# Minibinder variants against an Actinomadura family I36 peptidase inhibitor

The target is a peptidase inhibitor family I36 protein from Actinomadura, possibly a single domain of it.

Target sequence: MRRTQIIGGALVGAAVLGAVPAGTAAWADGPDTRRQACWTDAKIDGRQWVRTFDKAFANPNYLKCGSPVGYLYQGENYVYCKKWGQEYDGKYGTNHWWLYTDLDQGAKRGWVSAYFLTGPGNGDDKAVDVNGKTIRTCSKVY

Starting binder: QRLSPKRRIEALISRVARRASIPAAERYYAAGEEIIENIDDISVEEFLAIARRLLTPEDFERLLRELRQ

Modelled complex:
């Protein structure tokens, strides 16, 4: 349940995509084409370890469409790759890098802003891992 | 606060991409990604020369219009 944005019949408290499939304007009840327009996946070539300073929401892509689909909990995490996309403007700075990763809550995978990284990767449009190495750019997106 | 040329370029790309269709926004972000990741110190003139090669003529003209405001 994307932050209770599921409209209608998925109100039974289940965390699954149970949104009213037929009655809403959202992809949850529409054809796969609408969902694909706001979902992007990336090829997984490896992992880089990061630390996040707060619970981070995840989007279905790094573009301006869609709404949050899950969360990555604060602490030690890993990411697969990065893409440069829509601006995230937070309290401590801005960042256009989005990190493809497995989520702790909600959807299986999603894109988390590099704004949430601690250390040298936080703010000022940086995205580095715990060793100070630049997070790899995604080799392919779908 | 004073913005470096790179940060001004990032802001320009964000501004034009926000107004674009989703496919066009993806093209703008892809061009920005290529430039931003590979060049630490870039002038606006250098950015425009590279962007002209990476974008379609239509997308590039929209970028120029946004630069001129």
């Amino acid at each position: 349940m994307r932050r209770t944005q599921i409209i209608g019949g998925a109100l039974v408290g289940a965390a699954v995509l149970g949104a009213v499939p037929a009655g809403t304007a959202a992809w949850a009840d529409g054809p796969d084409t609408r969902r694909q327009a706001c979902w992007t996946d990336a090829k997984i070539d490896g992992r880089q370890w990061v630390r996040t300073f707060d619970k981070a929401f995840a989007n279905p892509n790094y573009l301006k469409c869609g709404s949050p689909v899950g969360y990555l909990y604060q602490g030690e995490n890993y990411v697969y790759c990065k893409k440069w996309g829509q601006e995230y403007d937070g309290k401590y700075g801005t960042n256009h890098w989005w990190l493809y990763t497995d989520l702790d809550q909600g959807a299986k995978r999603g894109w988390v802003s590099a704004y949430f990284l601690t250390g040298p990767g936080n703010g000022d449009d940086k995205a580095v891992d715990v060793n100070g190495k630049t997070i790899r750019t995604c080799s392919k997106v779908y | 606060q004073r913005l470096s040329p790179k940060r001004r370029i990032e802001a320009l790309i964000s501004r034009v991409a926000r107004r674009a269709s989703i496919p066009a926004a993806e093209r703008y972000y892809a061009a920005g990604e290529e430039i931003i990741e590979n060049i630490d110190d870039i002038s606006v003139e250098e950015f425009l020369a590279i962007a002209r090669r990476l974008l379609t003529p239509e997308d590039f003209e929209r970028l120029l219009r946004e630069l001129r405001q």

All structures and binding outcomes here are computed predictions, not laboratory measurements.

## Step 1: I13V, E26W, E37G

In the starting binder, I13 rests against target W84, and E26 hydrogen-bonds to target Y62 and touches L63. Binder E37 salt-bridges to target K82, touches W97 and hydrogen-bonds to T137.

Carrying these edits, the binder is predicted to attach far less firmly, so the start remains the incumbent. The variant cannot be placed reliably, and no single edit can be blamed.

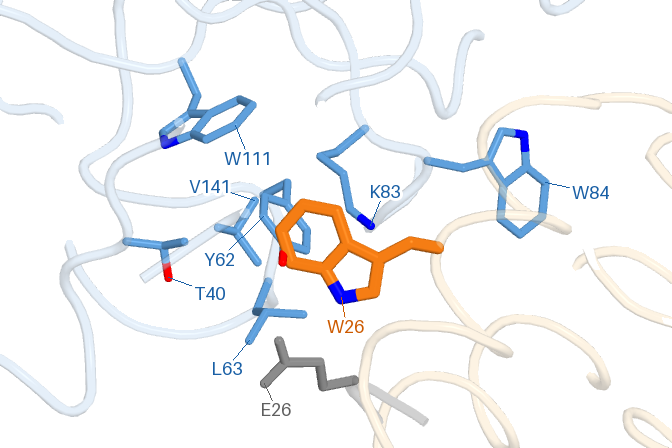
E26W overlaid on the incumbent's pose near target Y62, L63 and W84, with the old side chain gray, the new one orange and target residues blue. In every panel, a dashed line is a polar contact in that particular model; a bond that most other predictions lack is treated as absent in the text.

## Step 2: R7E, E10D, R19Y

On binder helix 1, R7 salt-bridges to target D124, E10 lies against target W84 and the like-charged D125, and R19 grazes target K64.

With these edits applied, modelled binding is greatly reduced. No dependable pose emerges. Plausibly, E7 turns an attraction into a repulsion while D10 keeps an acid beside target D125.

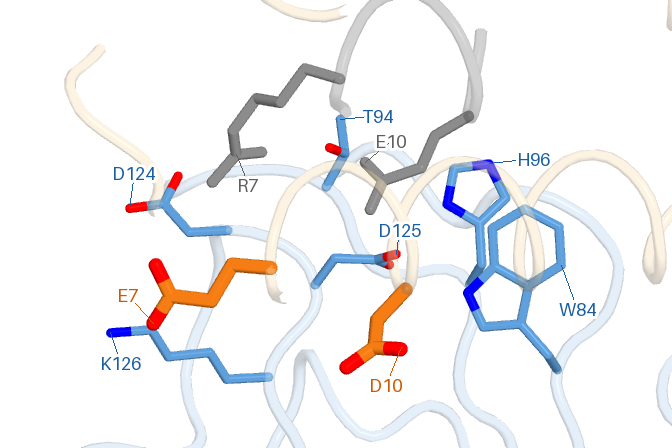
E10D and R7E overlaid on the incumbent's pose near target W84, D124 and D125.

## Step 3: A17E, R19Y, E37Q

Binder A17 and R19, late in helix 1, only brush target K64. On helix 2, E37 engages target K82, W97 and T137.

Predicted affinity after these edits is sharply reduced. The pose is uncertain, so contacts cannot explain the loss.

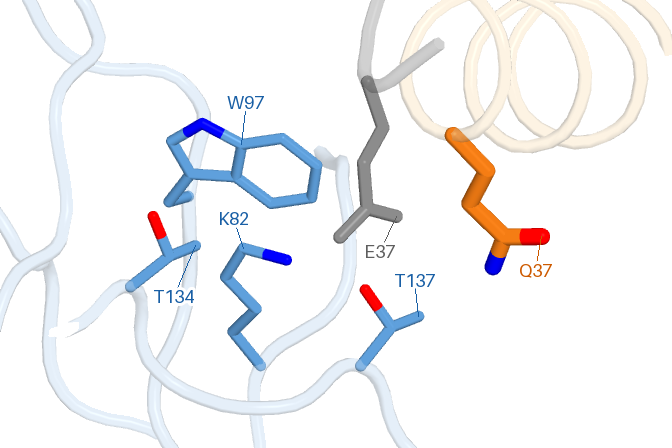
E37Q with target K82, W97 and T137.

## Step 4: E10L, R18Q, F47A

Binder E10 sits against target W84 and D125, and R18 shares a backbone hydrogen bond with target K64. F47, on binder helix 3, has no lasting target contact.

Computed binding improves greatly over the incumbent, and all three edits carry forward. Binder L10 lies against target W84, Q18 hydrogen-bonds to target E87, and I36 now reaches target W97. The salt bridge from binder R7 to target D124 disappears. Leucine probably suits the tryptophan ring and relieves repulsion from target D125, although its share of the gain is not isolated.

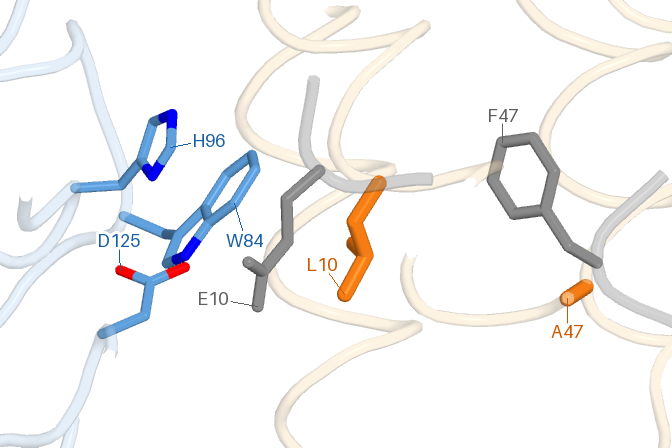
E10L and F47A, with target W84, H96 and D125.

## Step 5: E33F, I36M

On binder helix 2, E33 salt-bridges to target K83 and hydrogen-bonds to the backbone of target W84. Both it and binder I36 touch target W84 and W97.

Carrying this pair, the binder is expected to attach far less firmly. Both new side chains still meet the tryptophans, and binder F33 touches target T137, against which binder E37 no longer rests. The likely cost is that phenylalanine can make neither of the glutamate's polar bonds.

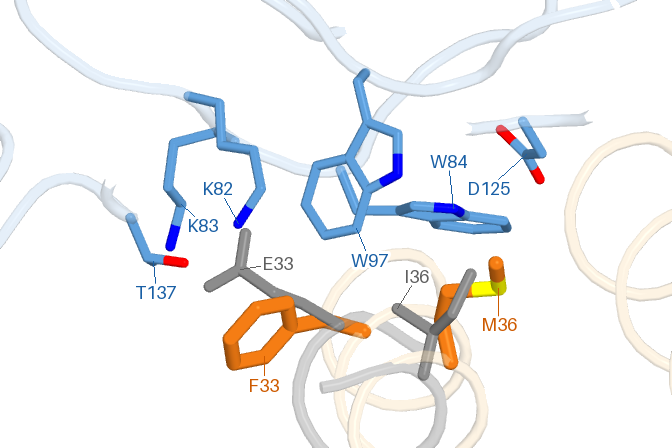
E33F and I36M with target K83, W84, W97 and T137.

## Step 6: E26W, E33I

Binder E26 hydrogen-bonds to target Y62 and touches L63, while binder E33 bonds to target K83 and the W84 backbone.

With both edits applied, predicted binding is greatly reduced. The pose shifts: binder W26 meets target A37, C38, L63 and C65 and hydrogen-bonds to the K64 backbone, while binder I33 touches only target W84. Binder Y29 leaves target W84, and binder E37 trades target K82 for K83 and loses its hydrogen bond to T137. The new tryptophan contacts apparently cannot offset the lost polar anchoring.

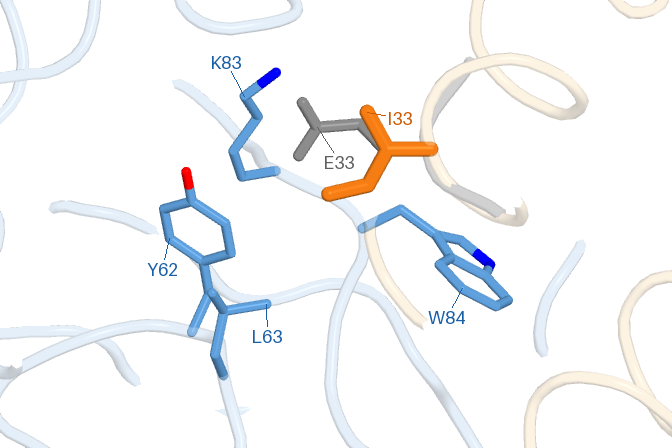
E33I, with the incumbent overlaid on the new pose, near target K83 and W84.

## Step 7: L12T, E37H

L12, on binder helix 1, makes no sustained target contact. Binder E37 salt-bridges to target K82, touches W97 and hydrogen-bonds to T137.

Modelled affinity after these edits is improved, and both join the incumbent. Neither T12 nor H37 holds a contact with the target, so contacts do not explain the gain. The bridge to target K82 appears dispensable in this background.

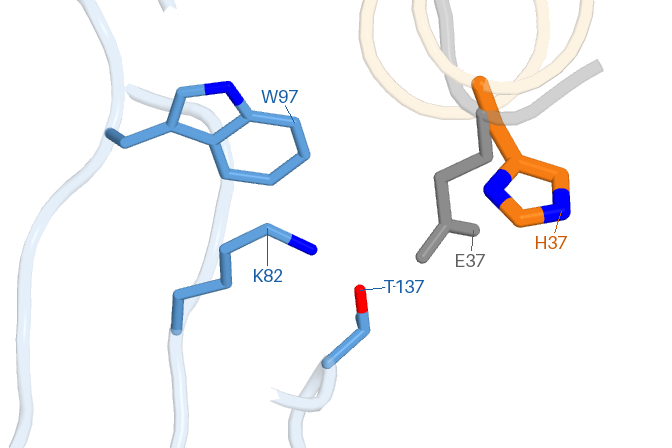
E37H with target K82, W97 and T137.

## Step 8: I22P, E26G

Early in binder helix 2, I22 lies against target L63 and C65, and E26 against target L63.

Predicted binding deteriorates sharply versus the incumbent. Neither P22 nor G26 stays in touch with the target. Losing this packing probably matters, and proline and glycine may also disturb the helix.

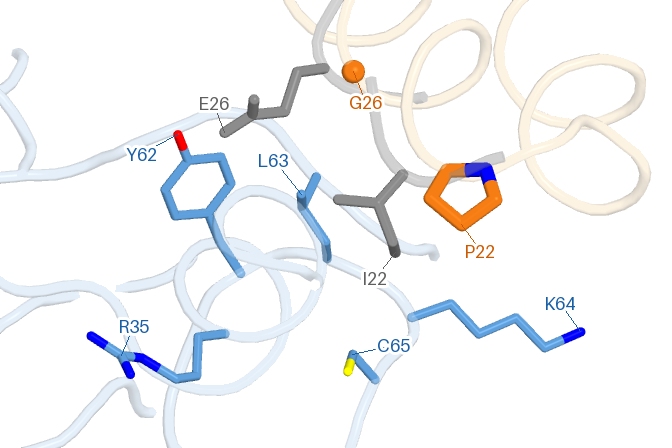
I22P and E26G with target Y62, L63, K64 and C65.

## Step 9: Q18R, G32F

Binder Q18 now rests against target K64, and G32 on helix 2 skims target W84.

Carrying these edits, the binder is predicted to hold far less firmly. No trustworthy pose results. A phenyl ring may not fit where glycine approaches target W84. Arginine at 18 is compatible with the starting pose, though it could still cost something here.

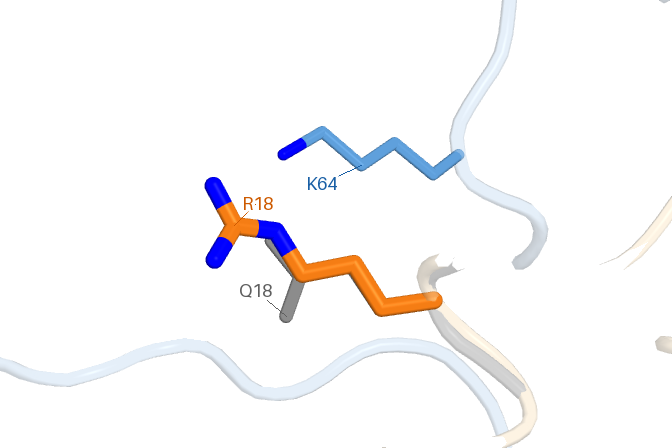
Q18R overlaid on the incumbent's pose beside target K64.

## Step 10: S4D, Q18R, Y29R

S4, in a binder loop, has no regular target partner, and Q18 touches target K64. Y29, on binder helix 2, spans target L63, W84, G85 and Q86.

With the three applied, computed binding is greatly reduced. The binder's placement is unresolved. A flexible, charged arginine may be a poor substitute for the broad tyrosine ring, but the other edits may contribute.

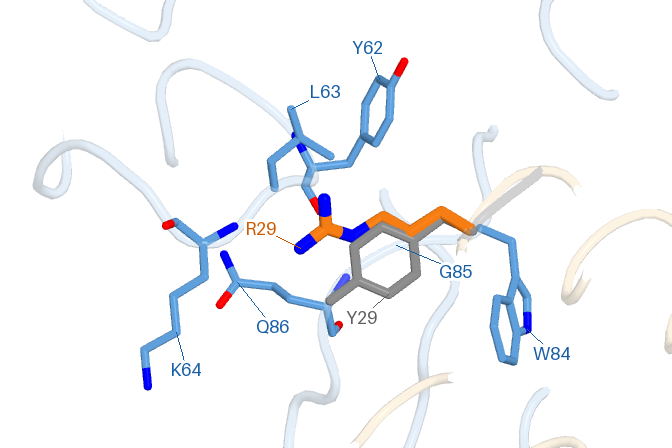
Y29R overlaid on the incumbent's pose near target L63, W84, G85 and Q86.

## Step 11: Y29E, I36E

Binder Y29 covers target L63 and W84 through Q86, while binder I36 meets target W84, W97 and D125.

Expected affinity after this pair is much lower. No reliable pose appears. Two carboxylates would presumably be costly to bury against largely nonpolar surface, and one would approach the acidic target D125.

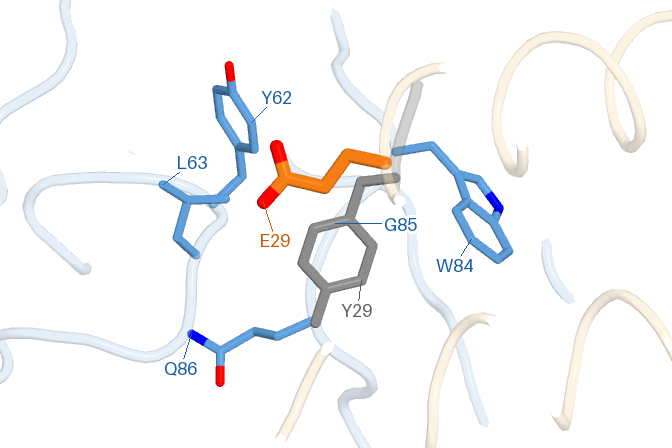
Y29E overlaid on the incumbent's pose near target L63, W84, G85 and Q86.

## Step 12: R7S, G32L

Binder R7 makes only glancing contact with target D125, as binder G32 does with target W84.

Modelled binding deteriorates steeply versus the incumbent, with no settled pose. As in step 9, bulk at binder position 32 may crowd target W84. Removing a positive charge near the target's aspartates could also hurt.

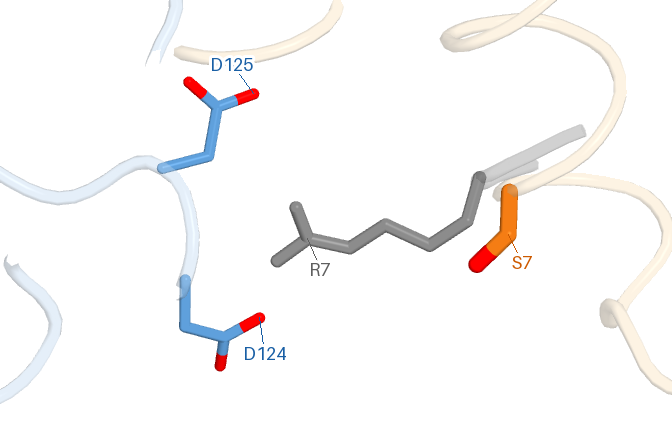
R7S overlaid on the incumbent's pose near target D124 and D125.

## Step 13: Q18R, Y29E

Binder Q18 leans on target K64, and binder Y29 lies across target L63, W84, G85 and Q86.

Carrying both edits, the binder is expected to attach much more weakly. Its position cannot be assigned with confidence. Every variant with a charge at 29 fares badly, suggesting that the site prefers a neutral ring, though each carries other edits.

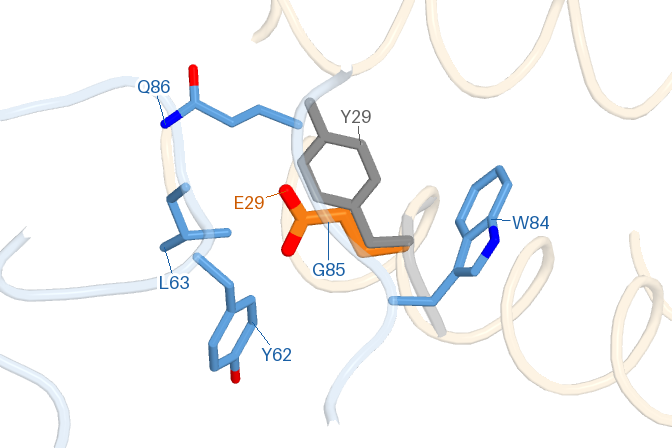
Y29E overlaid on the incumbent's pose with target Y62, L63, W84 and Q86.

## Step 14: L10I, E26V, Y29L

Binder L10 touches target W84, E26 touches target L63, and Y29 reaches both, plus target G85 and Q86.

With these edits applied, predicted binding is reduced. Binder I10 and V26 keep their predecessors' partners, but L29 retains only target W84 and G85. Binder E33 also stops resting against target K83. Leucine seems to replace only part of the tyrosine's surface, which would fit a milder loss than the charged replacements show.

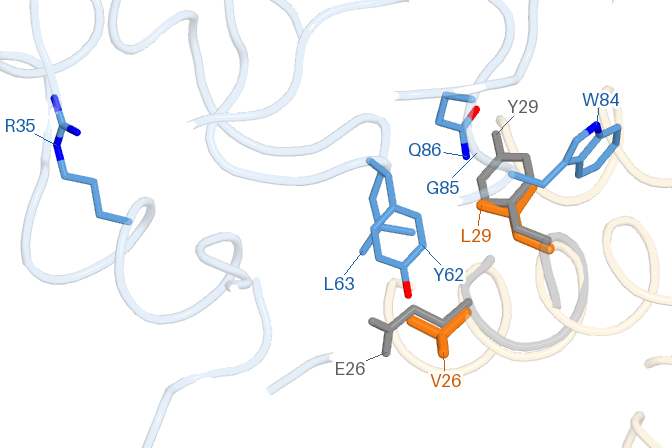
Y29L and E26V with target L63, W84, G85 and Q86.

## Step 15: Q18Y, I36M

Binder Q18 contacts target K64, and binder I36 sits against target W84, W97 and D125.

Computed affinity after these edits is essentially unchanged, and the incumbent stays. Binder M36 keeps the same partners. Binder Y18 and A20 form backbone hydrogen bonds with target K64, which Y18 and I22 also lie against, for no evident net gain. Methionine seems tolerated at 36, pointing to E33F as the likelier cause in step 5.

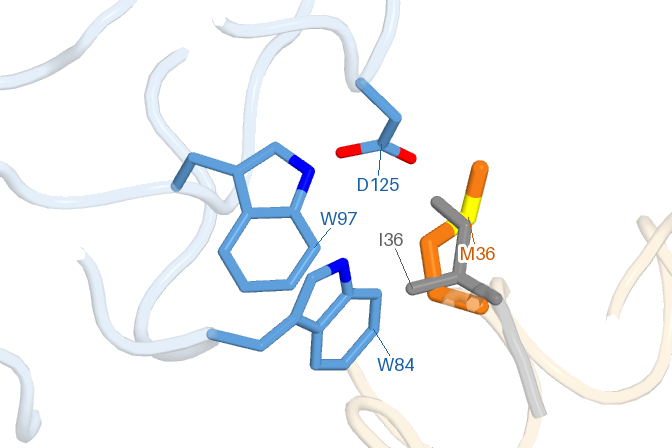
I36M with target W84, W97 and D125.

## Step 16: L10E, I36E

Binder L10 and I36 both rest against target W84, and I36 also meets target W97 and D125.

Predicted binding falls far below the incumbent's. Both glutamates still reach target W84, and E36 keeps target W97, but binder S14 loses its hydrogen bond to target H96. Acids beside aromatic rings and near target D125 are probably unfavorable even when contact persists.

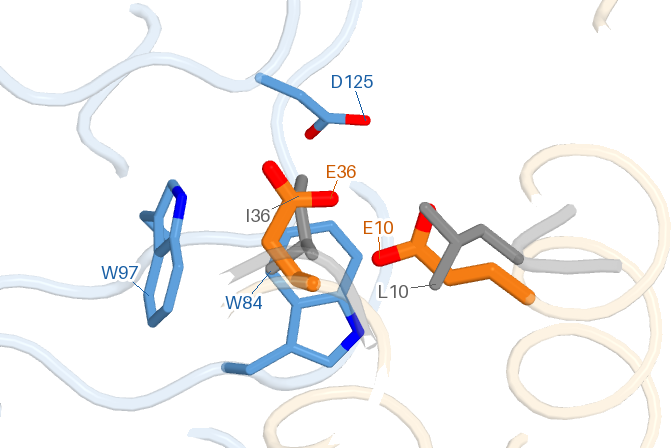
I36E and L10E with target W84, W97 and D125.

## The incumbent: E10L, L12T, R18Q, E37H, F47A

The best design combines the edits of steps 4 and 7. It has a confidently modelled interface and is predicted to bind far better than the start.

Final sequence: QRLSPKRRILATISRVAQRASIPAAERYYAAGEEIIHNIDDISVEEALAIARRLLTPEDFERLLRELRQ

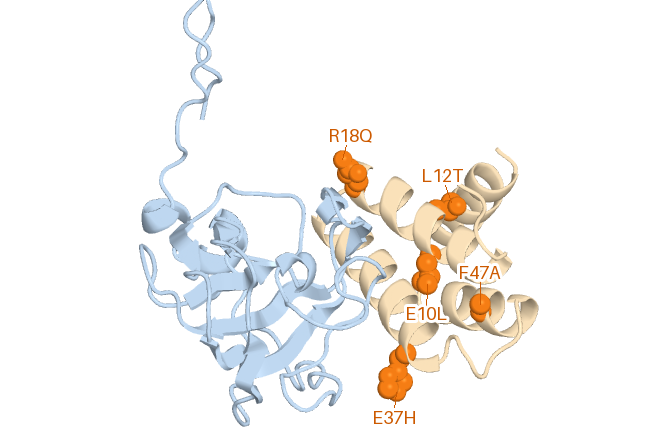
The whole final complex, with the target pale blue, the binder pale orange and side chains that differ from the start as orange spheres.

## What the predictions favor

The modelled interface centers on target W84, a strand residue surrounded by binder positions 10, 29, 33 and 36. The predictions favor nonpolar leucine at 10, tyrosine at 29, and isoleucine or methionine at 36. At 33 they favor glutamate, which pairs with target K83 and the W84 backbone.

Around this core, binder I22 and E26 cover target L63, and binder S14 hydrogen-bonds to target H96. Glutamine or tyrosine appears acceptable at binder position 18, and position 37 needs no salt bridge.

The predictions argue against acids at binder positions 10 and 36, either charge at 29, bulk at 32, nonpolar replacements at 33, and proline at 22 together with glycine at 26. Because every step combines edits, these preferences for individual positions remain inferences.